# Fitting an antibody to a bacterial tRNA methyltransferase

How do you grip a patch of protein where an arginine follows two aspartates, with exposed backbone and a few greasy side chains on either side? Opposite charges sit close together, and every polar group we bury gives up water and needs a new partner. That is the problem this site on a bacterial tRNA methyltransferase poses. Every structure and outcome here is a model prediction, and experiments might tell a different story.

The target sequence: MKSDNQIVLDINGQICPSCLLLTLKELNRVGAAVRDGSTEIVVLTDDRQATSTIPEAVDKMGYTTEVSGSPAGYRIRVFARR

Our starting antibody Fv: VH: EVQLVESGGGLVQPGGSLRLSCAASGYSIDKYETNWVRQAPGKGLEWVGMIDAKYDYIRYNQKFKDRFTISVDKSKNTLYLQMNSLRAEDTAVYYCARTGDESNRSGFKYWGQGTLVTVSS VL: DIQMTQSPSSLSASVGDRVTITCRASKTVKRYLAWYQQKPGKAPKLLIYSASTLQSGVPSRFSGSGSGTDFTLTISSLQPEDFATYYCQQLLSFPWTFGQGTKVEIK

The predicted pose of the binder on its target:
């Protein structure tokens, strides 16, 4: 189920592992809201490695991700596992 | 073994169109970004654009964005460069190139041998 | 766009010489810089990525250094097979621009 609320984390120009560290920092800040389904995080990145690194890490923490592309870059949604 | 093979180059008149192909083997084009790079005779290298076929993410050098289109046929593991409204200054060898294994910023590790496009009356 | 300027545009050197080529970026590219060798009629060959990491199979006489805006490719003892044109490329931000090239000729 998609959340009505999204927090956008723009990390264009950041390279992994910084891409992951920034995502984990945001999850520490708002993780309870993500886990209860009231919020999701949308990570915006131009780093192709982030589309593997971030989902792999946050899946082990119990989140679900969805990766898509756009003219502006890669988009990674992080939300509650069903 | 990773291989890239460009084809479709040739002689074309100004204002004409040409479609180049980049056939990849030894890996799936869904796993890495692929780039088009050109080199005019006796000149340096110029980045044309890139595609990530898995996510349909395409970027162009802004110089070309209105005349060149990058596309893919995943079933053939093949990328295309559609070039329209060609001009004499588009005369070049066109390469496709794949990023290295570590990241899309590890430089272009694999290159085809290139295909020559000549735009001349 | 980040412009990449190489120096010198060409040079002549003897076998055994130490050769140094520089590349300057108009803005910081951090360490996201690659070096390529290109021989006539051939595709470029990746030598160095991430400023200083030697690509597998490249002879150890090649080395790269620098970060930010100023980068150097060094050939410690020039060999006959090193006659080529060398290009730098930044990979921090699109478009992923190349330097204009440095032609190395063997005397």
């Amino acid at each position: 189920m998609k959340s009505d609320n999204q927090i956008v984390l723009d990390i264009n120009g950041q390279i992994c592992p910084s891409c992951l560290l920034l995502t984990l920092k945001e999850l520490n800040r708002v993780g309870a809201a993500v886990r209860d389904g009231s919020t999701e995080i949308v990570v915006l990145t131009d780093d192709r490695q982030a589309t593997s690194t971030i989902p792999e890490a946050v899946d082990k923490m119990g989140y679900t991700t969805e990766v898509s592309g756009s003219p502006a870059g890669y988009r990674i949604r992080v939300f509650a596992r069903r | 073994e990773v291989q890239l093979v460009e084809s479709g180059g040739g002689l074309v008149q100004p204002g004409g169109s040409l479609r180049l192909s980049c056939a990849a083997s030894g890996y799936s084009i869904d796993k890495y970004e692929t780039n088009w790079v050109r080199q005019a005779p006796g000149k340096g290298l110029e980045w044309v654009g890139m595609i990530d076929a898995k996510y349909d993410y395409i970027r162009y050098n802004q110089k070309f964005k209105d005349r060149f289109t990058i596309s893919v046929d995943k079933s053939k593991n093949t990328l295309y460069l559609q070039m329209n409204s060609l001009r004499a200054e588009d005369t070049a060898v066109y390469y496709c190139a794949r990023t290295g294994d570590e990241s899309n910023r590890s430089g272009f590790k694999y290159w085809g041998q290139g295909t020559l496009v000549t735009v001349s009356s | 766009d980040i412009q990449m300027t190489q120096s010198p545009s060409s040079l002549s050197a003897s076998v055994g010489d130490r050769v140094t080529i520089t590349c300057r970026a108009s803005k910081t590219v951090k360490r996201y810089l690659a070096w390529y060798q290109q021989k006539p009629g051939k595709a470029p060959k990746l030598l160095i990525y991430s400023a200083s990491t030697l690509q597998s199979g490249v002879p150890s006489r090649f080395s790269g250094s620098g970060s930010g805006t100023d980068f150097t490719l060094t050939i410690s003892s020039l060999q006959p097979e090193d006659f080529a044109t060398y290009y730098c490329q930044q990979l921090l931000s699109f478009p992923w621009t190349f330097g204009q090239g440095t032609k190395v000729e063997i005397k």

Numbering runs sequentially along each chain. Antibody residues carry VH or VL, and the others belong to the target.

The site runs from Gly13 and Ile15 in one loop, through Asp46 and Asp47 in another, to a helix bearing Arg48, Gln49, Thr51 and Ser52. Beyond lie two strands, carrying Val67, Gly69 and Tyr74, and the turn between them. At the outset, CDR-H2 covers the strands, CDR-H1 and CDR-H2 both reach Arg48, CDR-H3 meets Asp46, and CDR-L1 rests on Ile15.

## The strands and the charged center

We begin with VH Y57M, and predicted affinity roughly matches the starting design. VH Tyr57 in CDR-H2 lies against Gly73 and Tyr74. Methionine keeps that packing and also reaches Gly69, so a flexible nonpolar chain seems able to stand in for the ring. The starting design remains the running best.

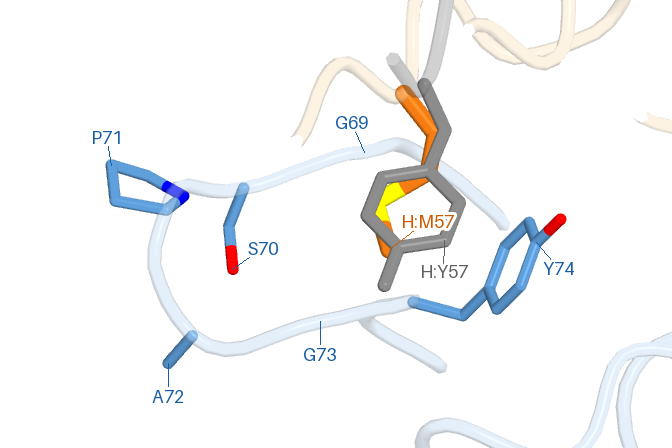
VH Y57M beside the target stretch from Gly69 to Tyr74, with the old side chain in gray, the new one in orange and target residues in blue. Throughout, dashed lines are the polar contacts of just the one model drawn; the text counts only contacts that most of the models share.

Once VH E33Q + VH R105K is in the sequence, predicted affinity is higher. In CDR-H1, VH Gln33 keeps the glutamate's hydrogen bond to Tyr74 and now packs against Arg48. In CDR-H3, VH Lys105 does what arginine did, leaning on Ile15 and forming a salt bridge with Asp46.

Elsewhere, VH Tyr57 reaches Ser70, VH Arg59 bonds to the Pro71 backbone and VH Glu102 settles against Gln49, while VH Asn104 stops packing on Arg48. Removing a negative charge near VH Asp52 may ease crowding between acids, but we cannot divide the credit. Both replacements go forward.

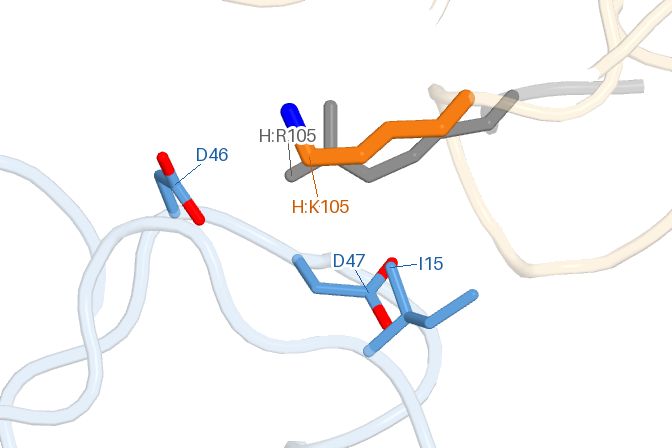
VH R105K with the target's Ile15, Asp46 and Asp47.

The predicted affinity conferred by VH D52Q trails that of the running best by a wide margin. VH Asp52 in CDR-H2 ties Arg48 and Tyr74 together, with a salt bridge to the first and a hydrogen bond to the second. With glutamine, the model finds no convincing placement for the antibody. The lost charge, the added length or both are plausibly responsible, and aspartate stays.

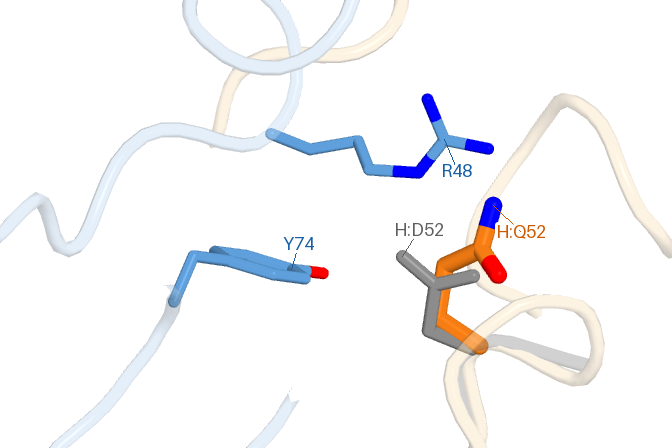
VH D52Q laid onto the earlier design's pose, with the target's Arg48 and Tyr74.

Our next variant is VH N104Y, and computed affinity drops sharply. VH Asn104 in CDR-H3 hydrogen-bonds to the backbone of Asp46 and Arg48, a job that suits a compact amide. The tyrosine variant has no reliable pose to inspect, but a large ring probably cannot fit so close to the main chain. We keep asparagine.

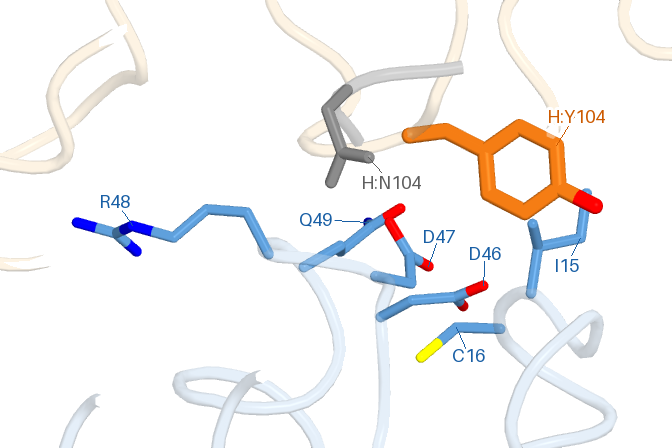
VH N104Y laid onto the earlier design's pose, near the target's Ile15, Cys16 and Asp46 through Gln49.

With VH Y57M added to the current running best, predicted affinity is higher. Methionine keeps the tyrosine's contacts with Gly69, Gly73 and Tyr74 and gives up Ser70, whose backbone now takes a hydrogen bond from VH Arg59. Perhaps the slimmer side chain makes room for that bond. The same replacement made no clear difference earlier, so its value appears to depend on the surrounding sequence. This time we carry it forward.

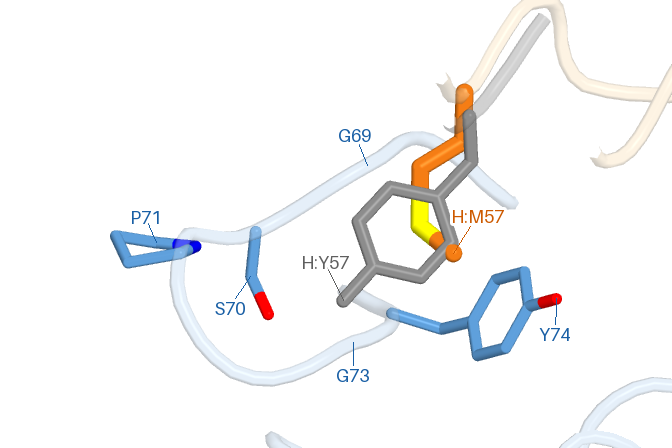
VH Y57M among the target's Gly69, Ser70, Pro71, Gly73 and Tyr74.

## The Ile15 loop and the start of the helix

The modelled affinity conferred by VH S28T + VL Y32F + VL L92D exceeds that of the running best. Neither serine nor threonine at VH 28 holds a steady contact. In CDR-L1, VL Phe32 loses the tyrosine's hydrogen bond to the Gly13 backbone but still covers Gly13 and Ile15, and VL Lys30 joins it against Gly13. A plain ring is a reasonable partner for that nonpolar surface.

In CDR-L3, VL Leu92 only grazes Asp46, and aspartate puts a like charge beside it. We would normally expect a penalty, so the contacts do not fully explain the gain. All three replacements enter the running best, with none individually credited.

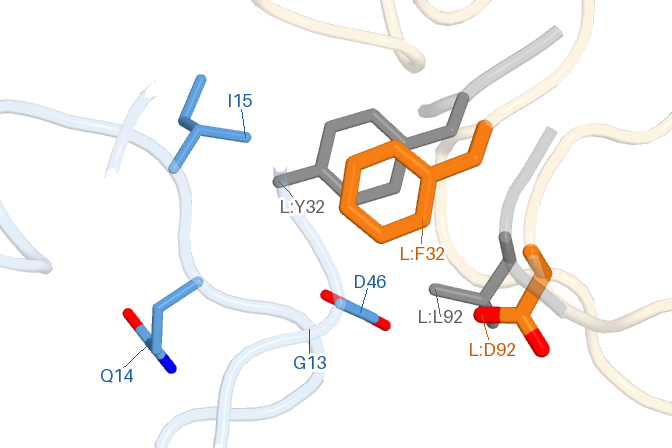
VL Y32F and VL L92D with the target's Gly13, Gln14, Ile15 and Asp46.

Now take VH D101E + VL S93D, where predicted affinity falls far below the running best. Neither original residue, in CDR-H3 and CDR-L3 respectively, has a lasting target contact, and afterward VH Glu101 merely brushes Gln49. Next door, however, VH Glu102 loses its salt bridge to Arg48 and its packing on Gln49, and VH Gln33 slips off Arg48. Other contacts form, including VH Tyr55 against Arg48, but apparently do not compensate. We drop the pair.

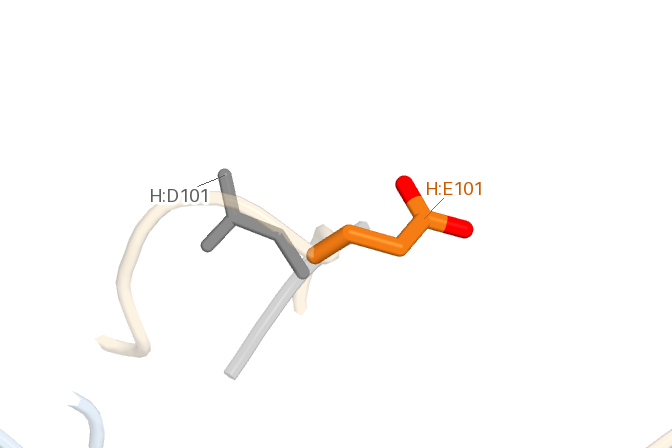
VH D101E, with no target residue close enough to draw.

Once VH E102T is in place, computed affinity is lower. VH Glu102 reaches across the helix, forming a salt bridge with Arg48 and hydrogen bonds with Gln49 and Ser52. Threonine keeps only Gln49, through packing and a backbone-to-backbone hydrogen bond, with VH Ser103 also packing there. It likely lacks the reach and charge to do more, so glutamate stays.

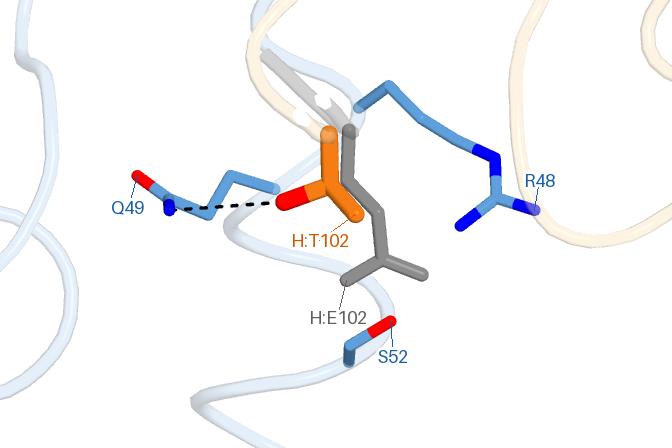
VH E102T facing the target's Arg48, Gln49 and Ser52.

The predicted affinity conferred by VH E102L + VH S103Y is far below that of the running best. Leucine cannot make the glutamate's polar bonds, and tyrosine puts a bulky ring where VH Ser103 hydrogen-bonds to Asp47. No trustworthy pose emerges. Either change could be responsible, though both seem ill suited to such a polar surface, and neither is kept.

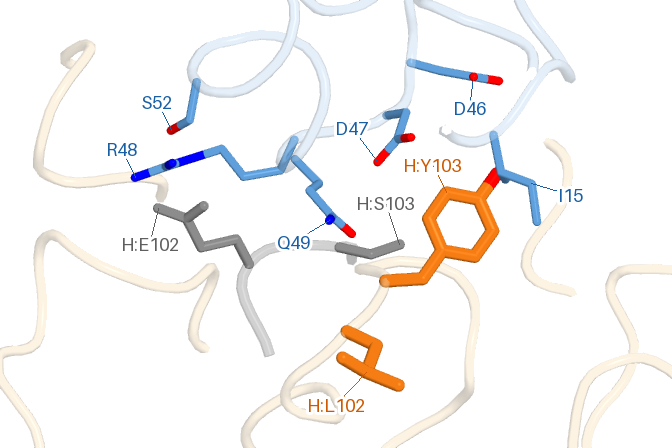
VH E102L and VH S103Y near the target's Ile15, Asp46 through Gln49, and Ser52.

## Behind and beside the contact loops

With the variant VH T34M + VH G100D + VH K109R, predicted affinity decreases. VH 34 lies in CDR-H1 and the other positions in CDR-H3, and none touches the target consistently before or after. The contacts offer no explanation. Replacing a glycine might constrain the loop, but that is conjecture, and the running best stands.

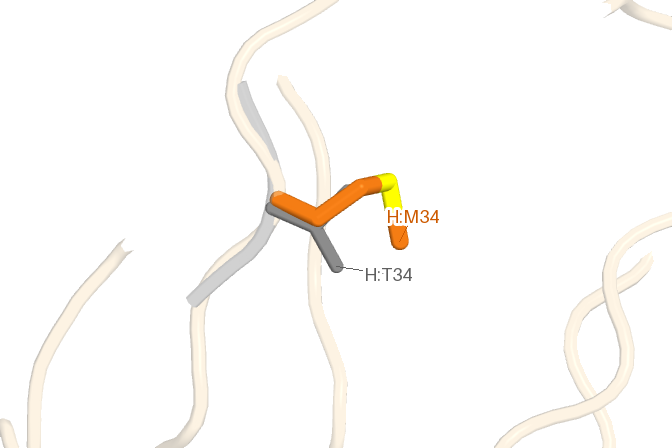
VH T34M from this combined variant, with no target residue close enough to draw.

With VH T34M alone, modelled affinity is essentially unchanged. Methionine, like threonine, stays clear of the target, although VH Tyr55 gains packing on Arg48 and VH Arg59 bonds to the Pro71 backbone. This points to the other two replacements, or the combination, as the source of the previous loss. We retain threonine.

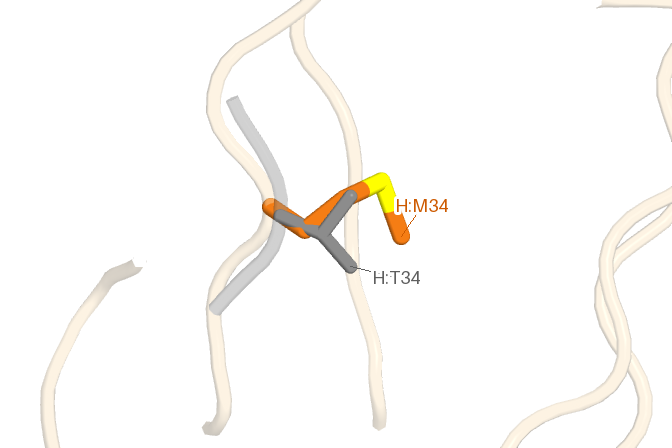
VH T34M on its own, with no target residue near enough to show.

The computed affinity conferred by VH D101E + VL R31K + VL S93D trails the running best badly. VL 31 in CDR-L1 and VL 93 make no stable contact in either form, and VH Glu101 again just skims Gln49. VH Tyr55 and VH Arg59 gain contacts, but VH Glu102 loses its salt bridge to Arg48, its packing on Gln49 and its bond to Ser52. That suggests an indirect disturbance of CDR-H3, and nothing goes forward.

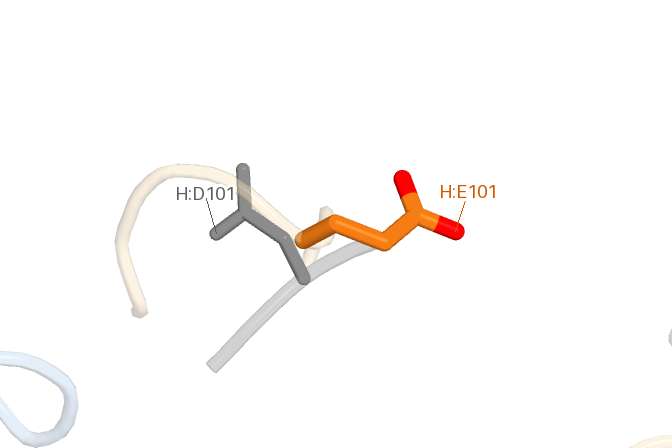
VH D101E from this combined variant, with no target residue within drawing range.

We turn to VL K30R + VL F32Y, and predicted affinity decreases. VL Lys30 and VL Phe32 both rest on Gly13. Arginine hardly reaches it, and tyrosine keeps only Ile15, without recovering its earlier backbone bond. Farther off, VH Tyr55 gains a hydrogen bond to Thr51 while VH Gln33 leaves Arg48. Looser coverage of Gly13 may contribute, though neither replacement is isolated. Lysine and phenylalanine stay.

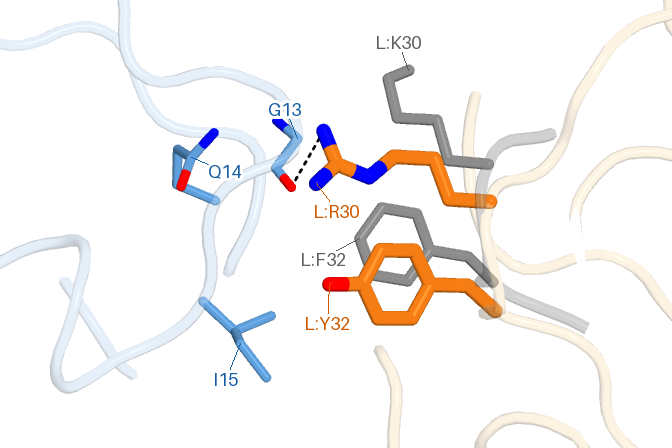
VL K30R and VL F32Y beside the target's Gly13, Gln14 and Ile15.

Once VH D101E is introduced by itself, predicted affinity is much lower. Neither acid holds on to the target. VH Lys105 loses its packing on Asp46, VL Lys30 leaves Gly13, and VH Arg59 shifts from Ser70 to Pro71. One extra methylene is therefore enough for a large loss in this background, perhaps by altering how CDR-H3 sits. Aspartate remains.

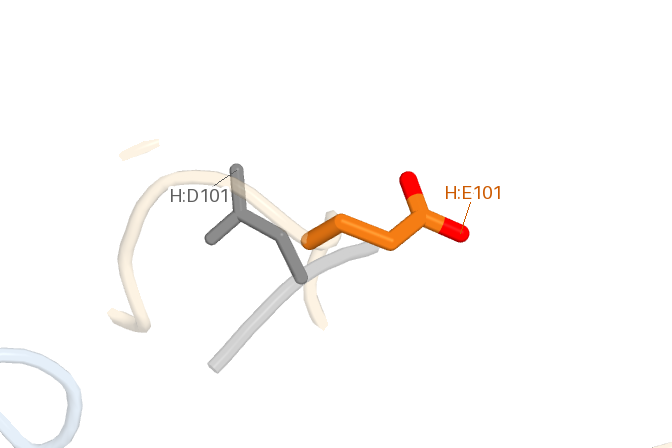
VH D101E on its own, with no target residue close enough to draw.

The predicted affinity conferred by VH T34M + VH D101E about equals that of the running best. Neither position engages the target, before or after. Methionine appears to offset the glutamate's cost, possibly through packing inside the antibody. Yet the same contacts of VH Lys105 and VL Lys30 disappear as with glutamate alone, so the interface does not explain the recovery. We leave the running best unchanged.

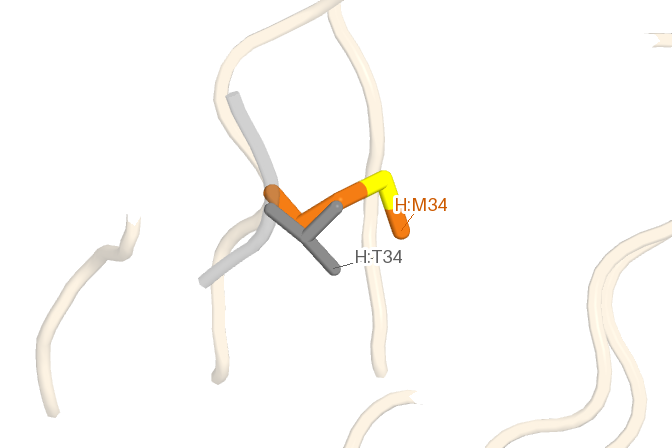
VH T34M from this paired variant, with no target residue near enough to show.

## The whole interface

The best design overall carries VH S28T + VH E33Q + VH Y57M + VH R105K + VL Y32F + VL L92D. Its modelled interface is confident, and its predicted affinity is far above that of the start.

Its sequence: VH: EVQLVESGGGLVQPGGSLRLSCAASGYTIDKYQTNWVRQAPGKGLEWVGMIDAKYDMIRYNQKFKDRFTISVDKSKNTLYLQMNSLRAEDTAVYYCARTGDESNKSGFKYWGQGTLVTVSS VL: DIQMTQSPSSLSASVGDRVTITCRASKTVKRFLAWYQQKPGKAPKLLIYSASTLQSGVPSRFSGSGSGTDFTLTISSLQPEDFATYYCQQLDSFPWTFGQGTKVEIK

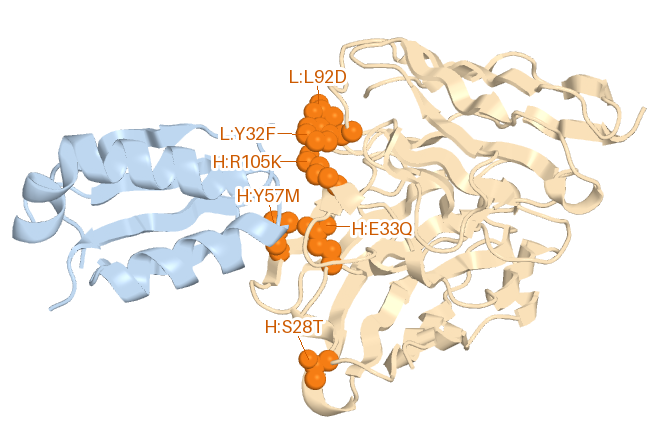
The final complex, with the target in pale blue, the antibody in pale orange and side chains that differ from the start as orange spheres.

So what does this target want? At the center, the predictions favor acids around Arg48: a short one at VH 52 that also holds Tyr74, and a longer one at VH 102 that reaches Gln49 and Ser52. They favor small polar side chains at VH 103 and VH 104, for Asp47 and the nearby backbone. The best design adds a positive charge at VH 105 for Asp46, an amide at VH 33 for Tyr74, and backbone hydrogen bonds between Arg48 and VH Asp30 and VH Lys31.

At the edges, the predictions favor nonpolar cover. VH Tyr55 and VH Met57 lie over the strands, with VH Arg59 bonding to the turn, while VL Phe32 and VL Lys30 cover the Gly13 and Ile15 loop.

They argue against neutralizing the acids at VH 52 and VH 102, crowding the CDR-H3 tip with rings, or lengthening VH Asp101 without a compensating change such as VH T34M. Even a residue with no steady target contact can matter greatly to predicted affinity here.